Designing a Nanobody against Ycf40

The starting design was a 126-residue nanobody directed at the Ycf40 protein of Cyanidioschyzon merolae. Every structure and binding effect described here was computed, and none was observed experimentally.

Target sequence: MLVIYINGHLTLFKRVMTLQELLDFLKAPLHLITVELNGKVVPSGQWKSISLKSRDRLEIITFAPGG

Starting nanobody: QVQLQESGGGLVQAGGSLRLSCAASGSTSSILVTGWYRQAPGKEREFVAGIDLDGGTDYADSVKGRFTISRDNAKNTVYLQMNSLKPEDTAVYYCAVIVPREPSDYWTEANVDTYWGQGTQVTVSS

Folding the sequences together gives this model.
Amino acid sequence: MLVIYINGHLTLFKRVMTLQELLDFLKAPLHLITVELNGKVVPSGQWKSISLKSRDRLEIITFAPGG
Amino acid sequence: QVQLQESGGGLVQAGGSLRLSCAASGSTSSILVTGWYRQAPGKEREFVAGIDLDGGTDYADSVKGRFTISRDNAKNTVYLQMNSLKPEDTAVYYCAVIVPREPSDYWTEANVDTYWGQGTQVTVSS
């Protein structure tokens, strides 16, 4: 399973995933976000090639939150 | 609903070894993750090692190659083998388990319960 932090919150998934699969599962607005993995920005072209591992820290930063 | 008892702590010289045990009792069949954490005086509690229900393991960088987490499902017990101990490893060691409130493919802090042991002291003398 995958045990990670998303925006500082502990989150557990029953299966391992790539970064792209995680963002699709969360239904993130892919064109409106910047993603940092362990403190480093990950360009969208790399999201499919990155396999997340437990204790990864993911920051999903939304530009212009509609809120 | 889950009770945890740590054991195996003590005083050891630098370079020595200890094995900690975390025995779980109660409603243990749904434990998702068991982890070891430690807290030195004046410092925040930090992650040491974890093992998930699939047997996947993870370690803090400071202990990789020296510590090994393992599980005996028949005994509901998780172990932390600590080798090559350093004075910096001196802390109270806690085990913790994460238990889901409901079946799911996905959990957050809002739908799990975390249970903690009372801790066991490890002291590494130089």

Residues are numbered sequentially along each chain, without an antibody numbering scheme. The nanobody's CDR3 ran along the target from His9 to Lys14, pairing backbones through Asp105 and Trp107, while Tyr106 and Glu109 added side-chain contacts. Leu32 of CDR1 and part of CDR2 gathered around target Met1, and the binder's Phe47 and Asp58 met target Arg55. This design served as the current lead at the outset.

1. The mutant with glutamate in place of Thr108 and phenylalanine in place of Glu109 was predicted to reduce affinity greatly. Glu109 had hydrogen-bonded to target His9 and the backbone of Leu10, which a phenylalanine side chain cannot do. That loss may have mattered, but the mutant could not be placed reliably on the target.

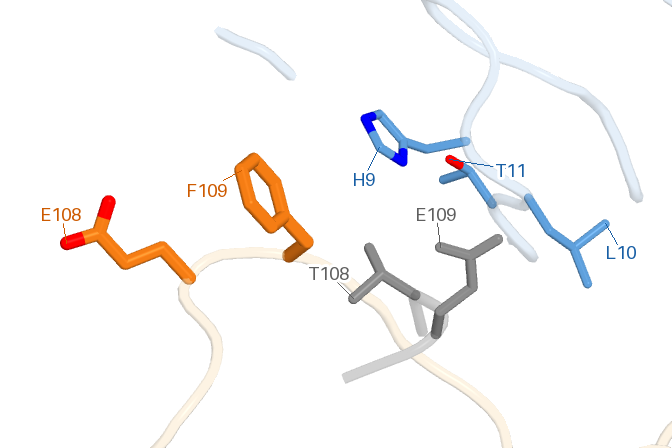
Glu108 and Phe109 overlaid on the earlier pose near target His9, Leu10 and Thr11, with old side chains gray, new ones orange and target residues blue. Dashes in these pictures mark polar contacts in a single prediction; some don't hold up in repeat predictions, and the text doesn't count them.

2. With serine in place of Leu53 and asparagine in place of Asp58, the binder was predicted to hold the target more tightly than the current lead. Both mutations were kept. In CDR2, Ser53 only grazed target Met1, and Asn58 exchanged a salt bridge to target Arg55 for contact with both Ser54 and Arg55. That salt bridge was evidently dispensable, perhaps because exposed ion pairs compete with water.

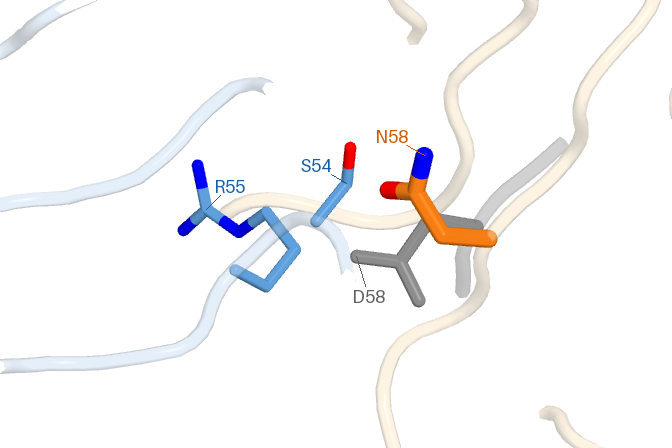
Asparagine in place of Asp58, with target Ser54 and Arg55.

3. For alanine in place of Asp52 and asparagine in place of Tyr106, the computed outcome was negative for binding. Ala52 lost the hydrogen bond to the backbone of target Met1. Asn106 still reached target Phe13 and Phe25, but a small polar amide probably suited those rings less well than tyrosine had.

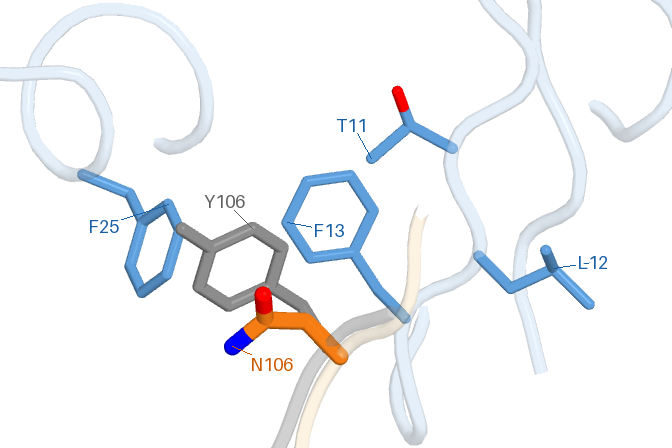
Asparagine in place of Tyr106, with target Thr11, Leu12, Phe13 and Phe25.

4. Given tyrosine in place of Asp52 and glutamate in place of Asn111, the binder was expected to outbind the current lead, and both mutations were carried forward. Tyr52 gave up the hydrogen bond to target Met1 but spread across Met1, Val3 and Ser54. Nearby, Asn58 gained a hydrogen bond to the backbone of target Ser54. CDR3 position 111 made no lasting contact, so the broader coverage was a plausible, though unisolated, cause.

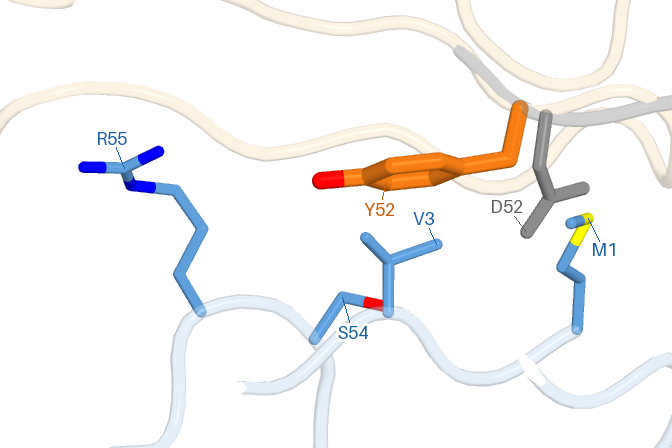
Tyrosine in place of Asp52, with target Met1, Val3, Ser54 and Arg55.

5. In silico, tyrosine in place of Leu32 and alanine in place of Asp105 lowered affinity sharply. No dependable pose emerged. Leu32 had nestled against target Met1 and Leu12, where a larger, more polar ring may have fitted badly. Asp105 had bonded to target Lys14 through its backbone, which alanine could in principle also do.

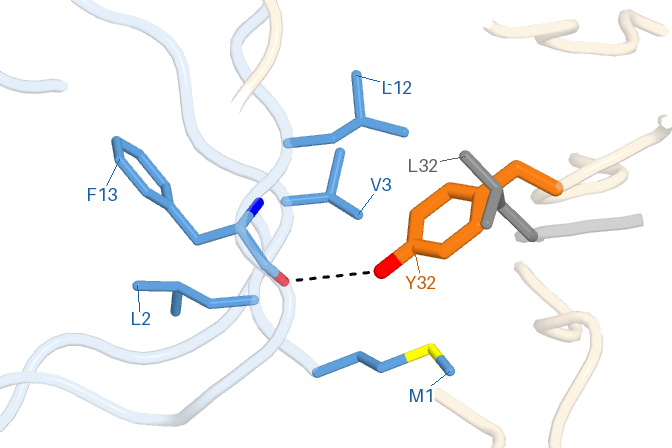
Tyrosine in place of Leu32, with target Met1, Leu2, Val3, Leu12 and Phe13.

6. Aspartate in place of Asn58 with tyrosine in place of Trp107 was a strongly affinity-reducing change in the model. Asp58 lost the hydrogen bond to target Ser54 without recovering its original salt bridge. Tyr107 kept the backbone pairing with target Leu12 and still lay against Leu12 and Lys14, although its smaller ring presumably covered them less fully.

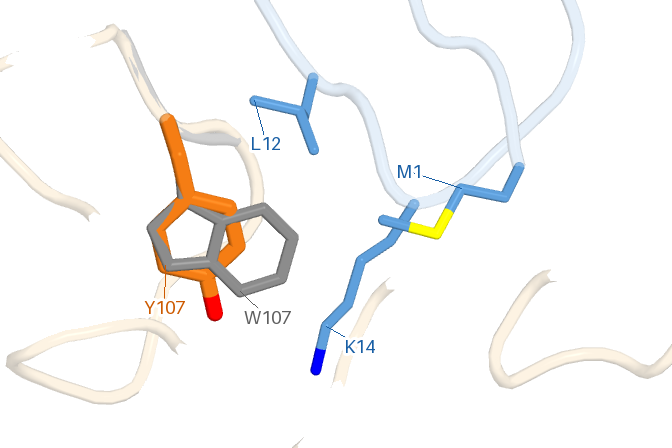
Tyrosine in place of Trp107, with target Met1, Leu12 and Lys14.

7. With glutamate in place of Asp54 and isoleucine in place of Glu109, the predicted hold on the target was far looser than the current lead's. The pose was uncertain, leaving only the old contacts as a guide. In CDR2, Asp54 had hydrogen-bonded to the backbone of target Met1, an arrangement that a longer side chain might disturb. Isoleucine could not supply Glu109's polar bond to target His9.

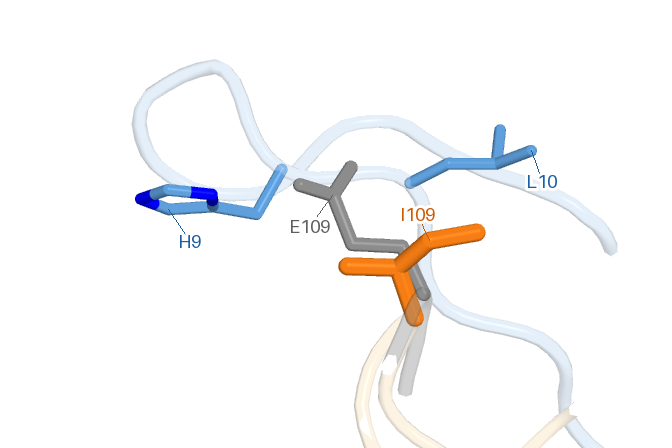
Isoleucine in place of Glu109, with target His9 and Leu10.

8. For alanine in place of Pro100 and glycine in place of Ser104, the computed outcome was positive for binding, and this mutant became the current lead. The contacts did not explain the gain: position 100 had no steady partner, and position 104 only brushed target Lys14 before and after. Both mutations allow more backbone freedom, which may have helped CDR3 settle.

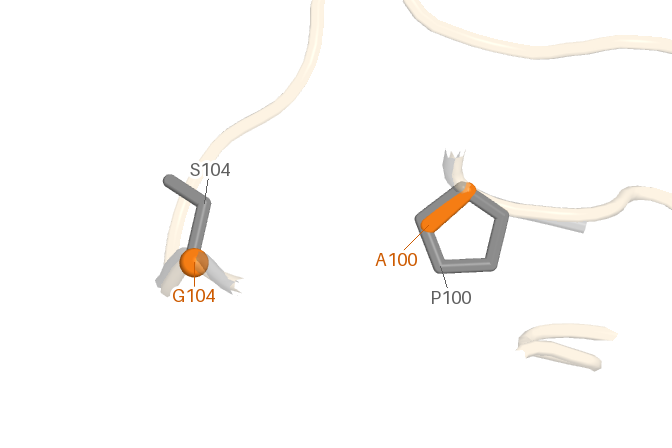
Alanine in place of Pro100 and glycine in place of Ser104, with no target residue close enough to draw.

9. Carrying isoleucine in place of Tyr52 and leucine in place of Ile98, the binder was expected to fall far short of the current lead. Ile52 touched target Met1 but no longer reached Val3 or Ser54, and the binder's Asp54 lost its packing against Met1. CDR3 position 98 stayed marginal. Isoleucine may have suffered from offering neither tyrosine's reach nor aspartate's hydrogen bond.

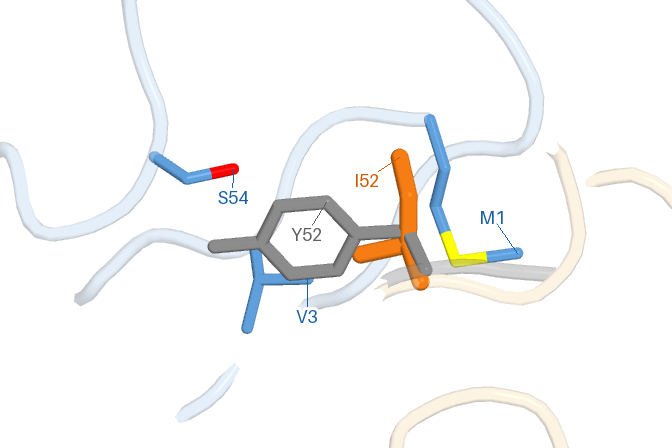
Isoleucine in place of Tyr52, with target Met1, Val3 and Ser54.

10. In silico, histidine in place of Leu32 and leucine in place of Asp105 weakened binding greatly. His32 retained target Met1 but lost Leu12, suggesting that a polar ring bridged this hydrophobic pair poorly. Leu105 preserved the backbone bond and packing with target Lys14, though it removed a negative charge beside that lysine.

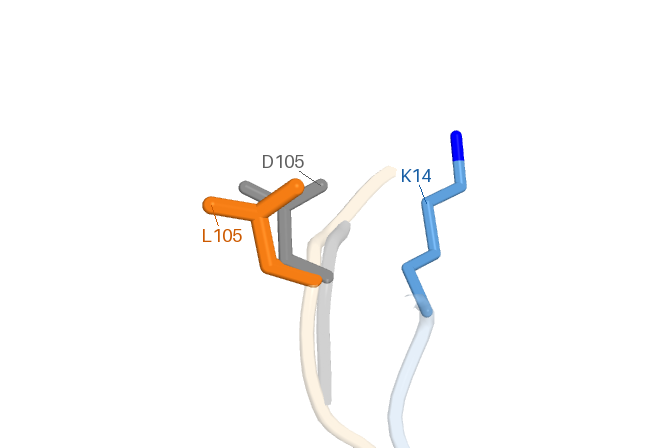
Leucine in place of Asp105, with target Lys14.

11. The mutant with phenylalanine in place of Ser53 and tyrosine in place of Val112 was predicted to reduce affinity severely. Ser53 had sat at the fringe of target Met1, and Val112 of CDR3 at the fringe of target Leu10 and Leu12. Bulky rings may have crowded these margins, but without a trustworthy pose this remained conjecture.

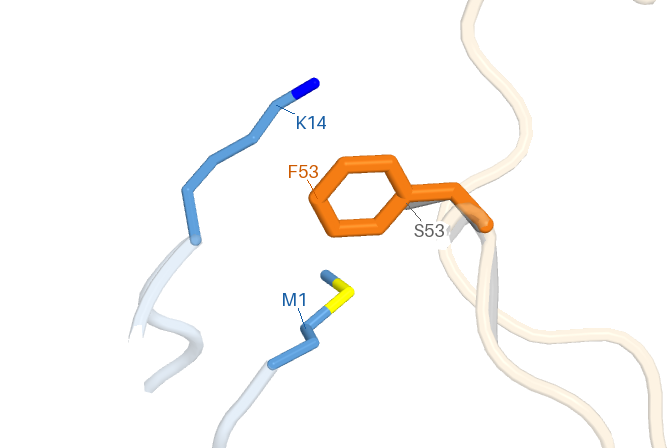
Phenylalanine in place of Ser53, overlaid on the earlier pose, with target Met1 and Lys14.

12. With aspartate in place of Tyr52 and proline in place of Ala100, the modelled binder held on about as tightly as the current lead, which was retained. Both mutations restored starting residues. Asp52 lost target Val3 and Ser54 but regained the hydrogen bond to the Met1 backbone, while Ile98 recovered contact with target Leu12. Position 52 thus seemed to have two workable solutions, and neither Tyr52 nor Ala100 looked essential.

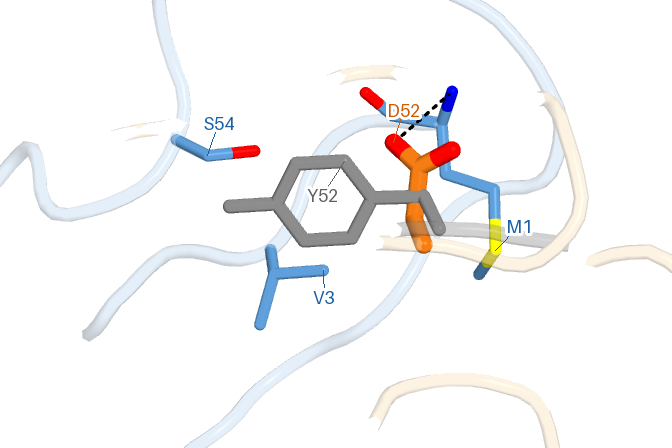
Aspartate in place of Tyr52, with target Met1, Val3 and Ser54.

13. For arginine in place of Tyr106 and proline in place of Glu109, the computed outcome was strongly negative, and the binding mode was unresolved. Arginine would bring a charge to the patch of target Thr11, Phe13 and Phe25 that tyrosine had covered. Proline lacks both a backbone NH and a carboxylate, so it probably could not reproduce Glu109's bonds to target His9 and Leu10.

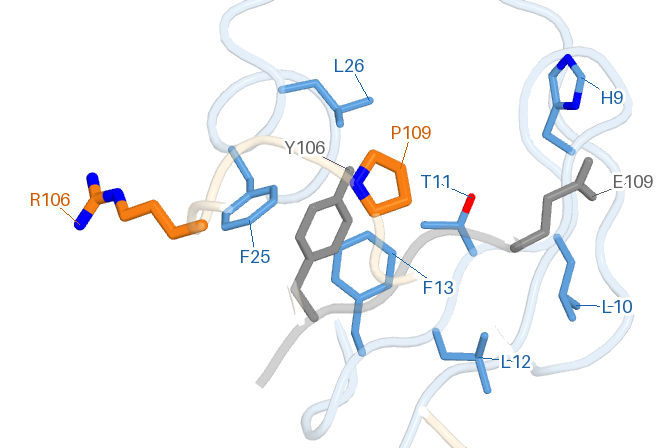
Arg106 and Pro109 overlaid on the earlier pose, with target His9 through Phe13, Phe25 and Leu26.

14. With phenylalanine in place of Leu32 and valine in place of Asp54, the binder was expected to underperform the current lead badly. No convincing complex was obtained. Valine could not offer Asp54's side-chain hydrogen bond to target Met1. Every ring tried at position 32 had now fared poorly, hinting at a shape constraint beside target Met1 and Leu12, though each came with another mutation.

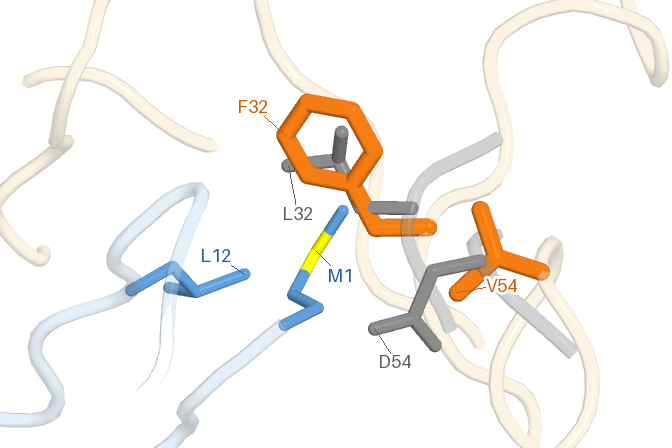
Phenylalanine in place of Leu32 and valine in place of Asp54, with target Met1 and Leu12.

15. In silico, threonine in place of Arg101 and aspartate in place of Ala110 left affinity about the same, and neither was adopted. These CDR3 positions had no persistent target contact before or after, which probably explained why the shift in charge was tolerated.

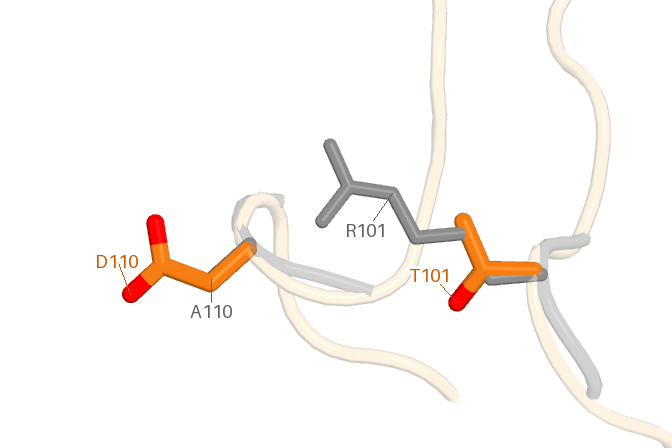
Threonine in place of Arg101 and aspartate in place of Ala110, with no target residue close enough to draw.

16. Phenylalanine in place of Tyr52 with histidine in place of Thr108 was a markedly affinity-reducing change in the model. Phe52 kept tyrosine's contacts with target Met1, Val3 and Ser54, and His108 only skimmed target Leu10 and Thr11, so the contacts offered little explanation. The missing hydroxyl or a disturbed CDR3 might have been responsible.

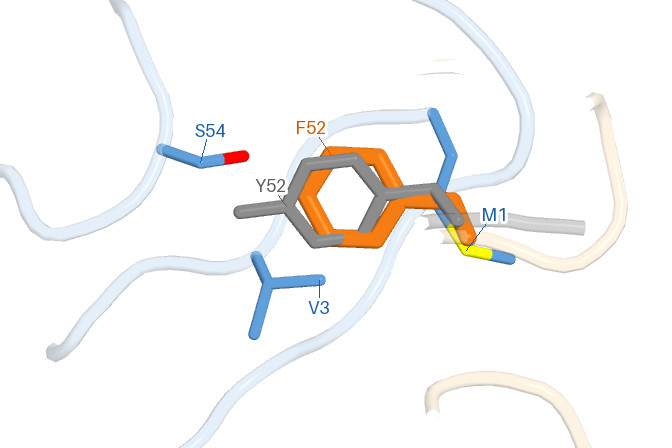
Phenylalanine in place of Tyr52, with target Met1, Val3 and Ser54.

17. With histidine in place of Tyr106 and arginine in place of Glu109, the binder was predicted to hold the target much more loosely than the current lead. His106 kept target Phe13 and Phe25 but lost Thr11. Arg109 retained backbone pairing with target Leu10, yet lost the other hydrogen bonds to His9 and Leu10, suggesting that backbone pairing alone was insufficient.

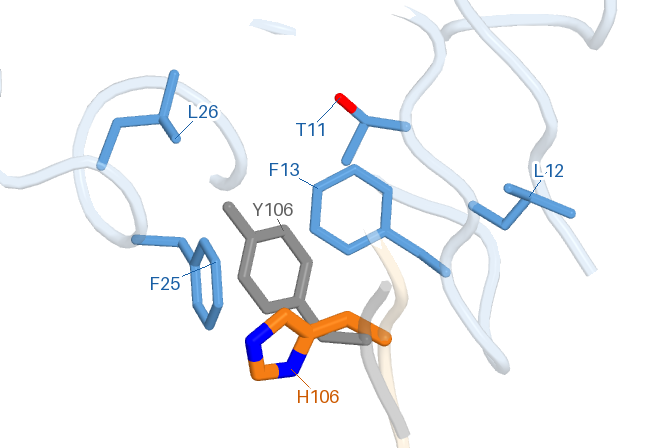
Histidine in place of Tyr106, with target Thr11, Leu12, Phe13, Phe25 and Leu26.

18. For glutamate in place of Asp105 and isoleucine in place of Tyr106, the computed outcome was negative for binding. Glu105 preserved the charge and the contacts with target Lys14. Ile106 met target Phe13 and Phe25 but missed Thr11, so hydrophobicity without tyrosine's broad ring may not have been enough.

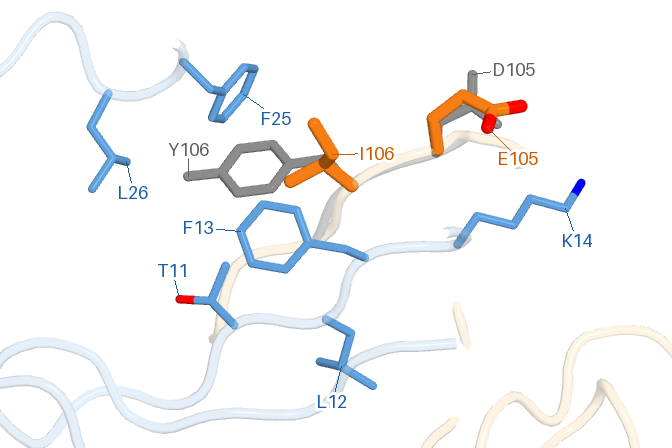
Glutamate in place of Asp105 and isoleucine in place of Tyr106, with target Thr11 through Lys14, Phe25 and Leu26.

The best design overall was mutant 8, which combined Tyr52, Ser53, Asn58, Ala100, Gly104 and Glu111. It had a confidently modelled interface and was predicted to bind far better than the start.

Final nanobody: QVQLQESGGGLVQAGGSLRLSCAASGSTSSILVTGWYRQAPGKEREFVAGIYSDGGTNYADSVKGRFTISRDNAKNTVYLQMNSLKPEDTAVYYCAVIVAREPGDYWTEAEVDTYWGQGTQVTVSS

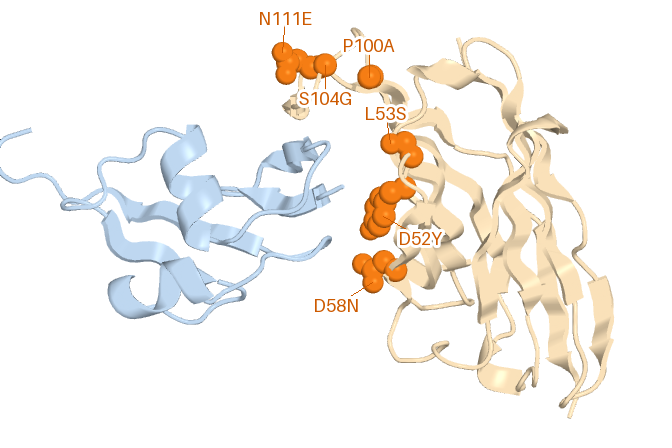
The final complex, with the target pale blue, the binder pale orange and side chains that differ from the start as orange spheres.

The predictions favored a CDR3 that paired backbones with target Leu10, Leu12 and Lys14. Along it, they favored aspartate at 105 beside target Lys14, tyrosine at 106 over Thr11, Phe13 and Phe25, tryptophan at 107 against Leu12 and Lys14, and glutamate at 109 bonding to His9 and Leu10. Around target Met1, they favored aliphatic leucine at 32, a short hydrogen-bond acceptor in Asp54, and either tyrosine or aspartate at 52. Framework Phe47, never varied, rested against target Arg55, where a salt bridge appeared unnecessary.

Because mutations came in pairs, these individual preferences remained inferences. The predictions argued against rings at binder position 32, replacing Tyr106, Trp107 or Glu109, and adding aromatic bulk at the marginal positions 53, 108 and 112.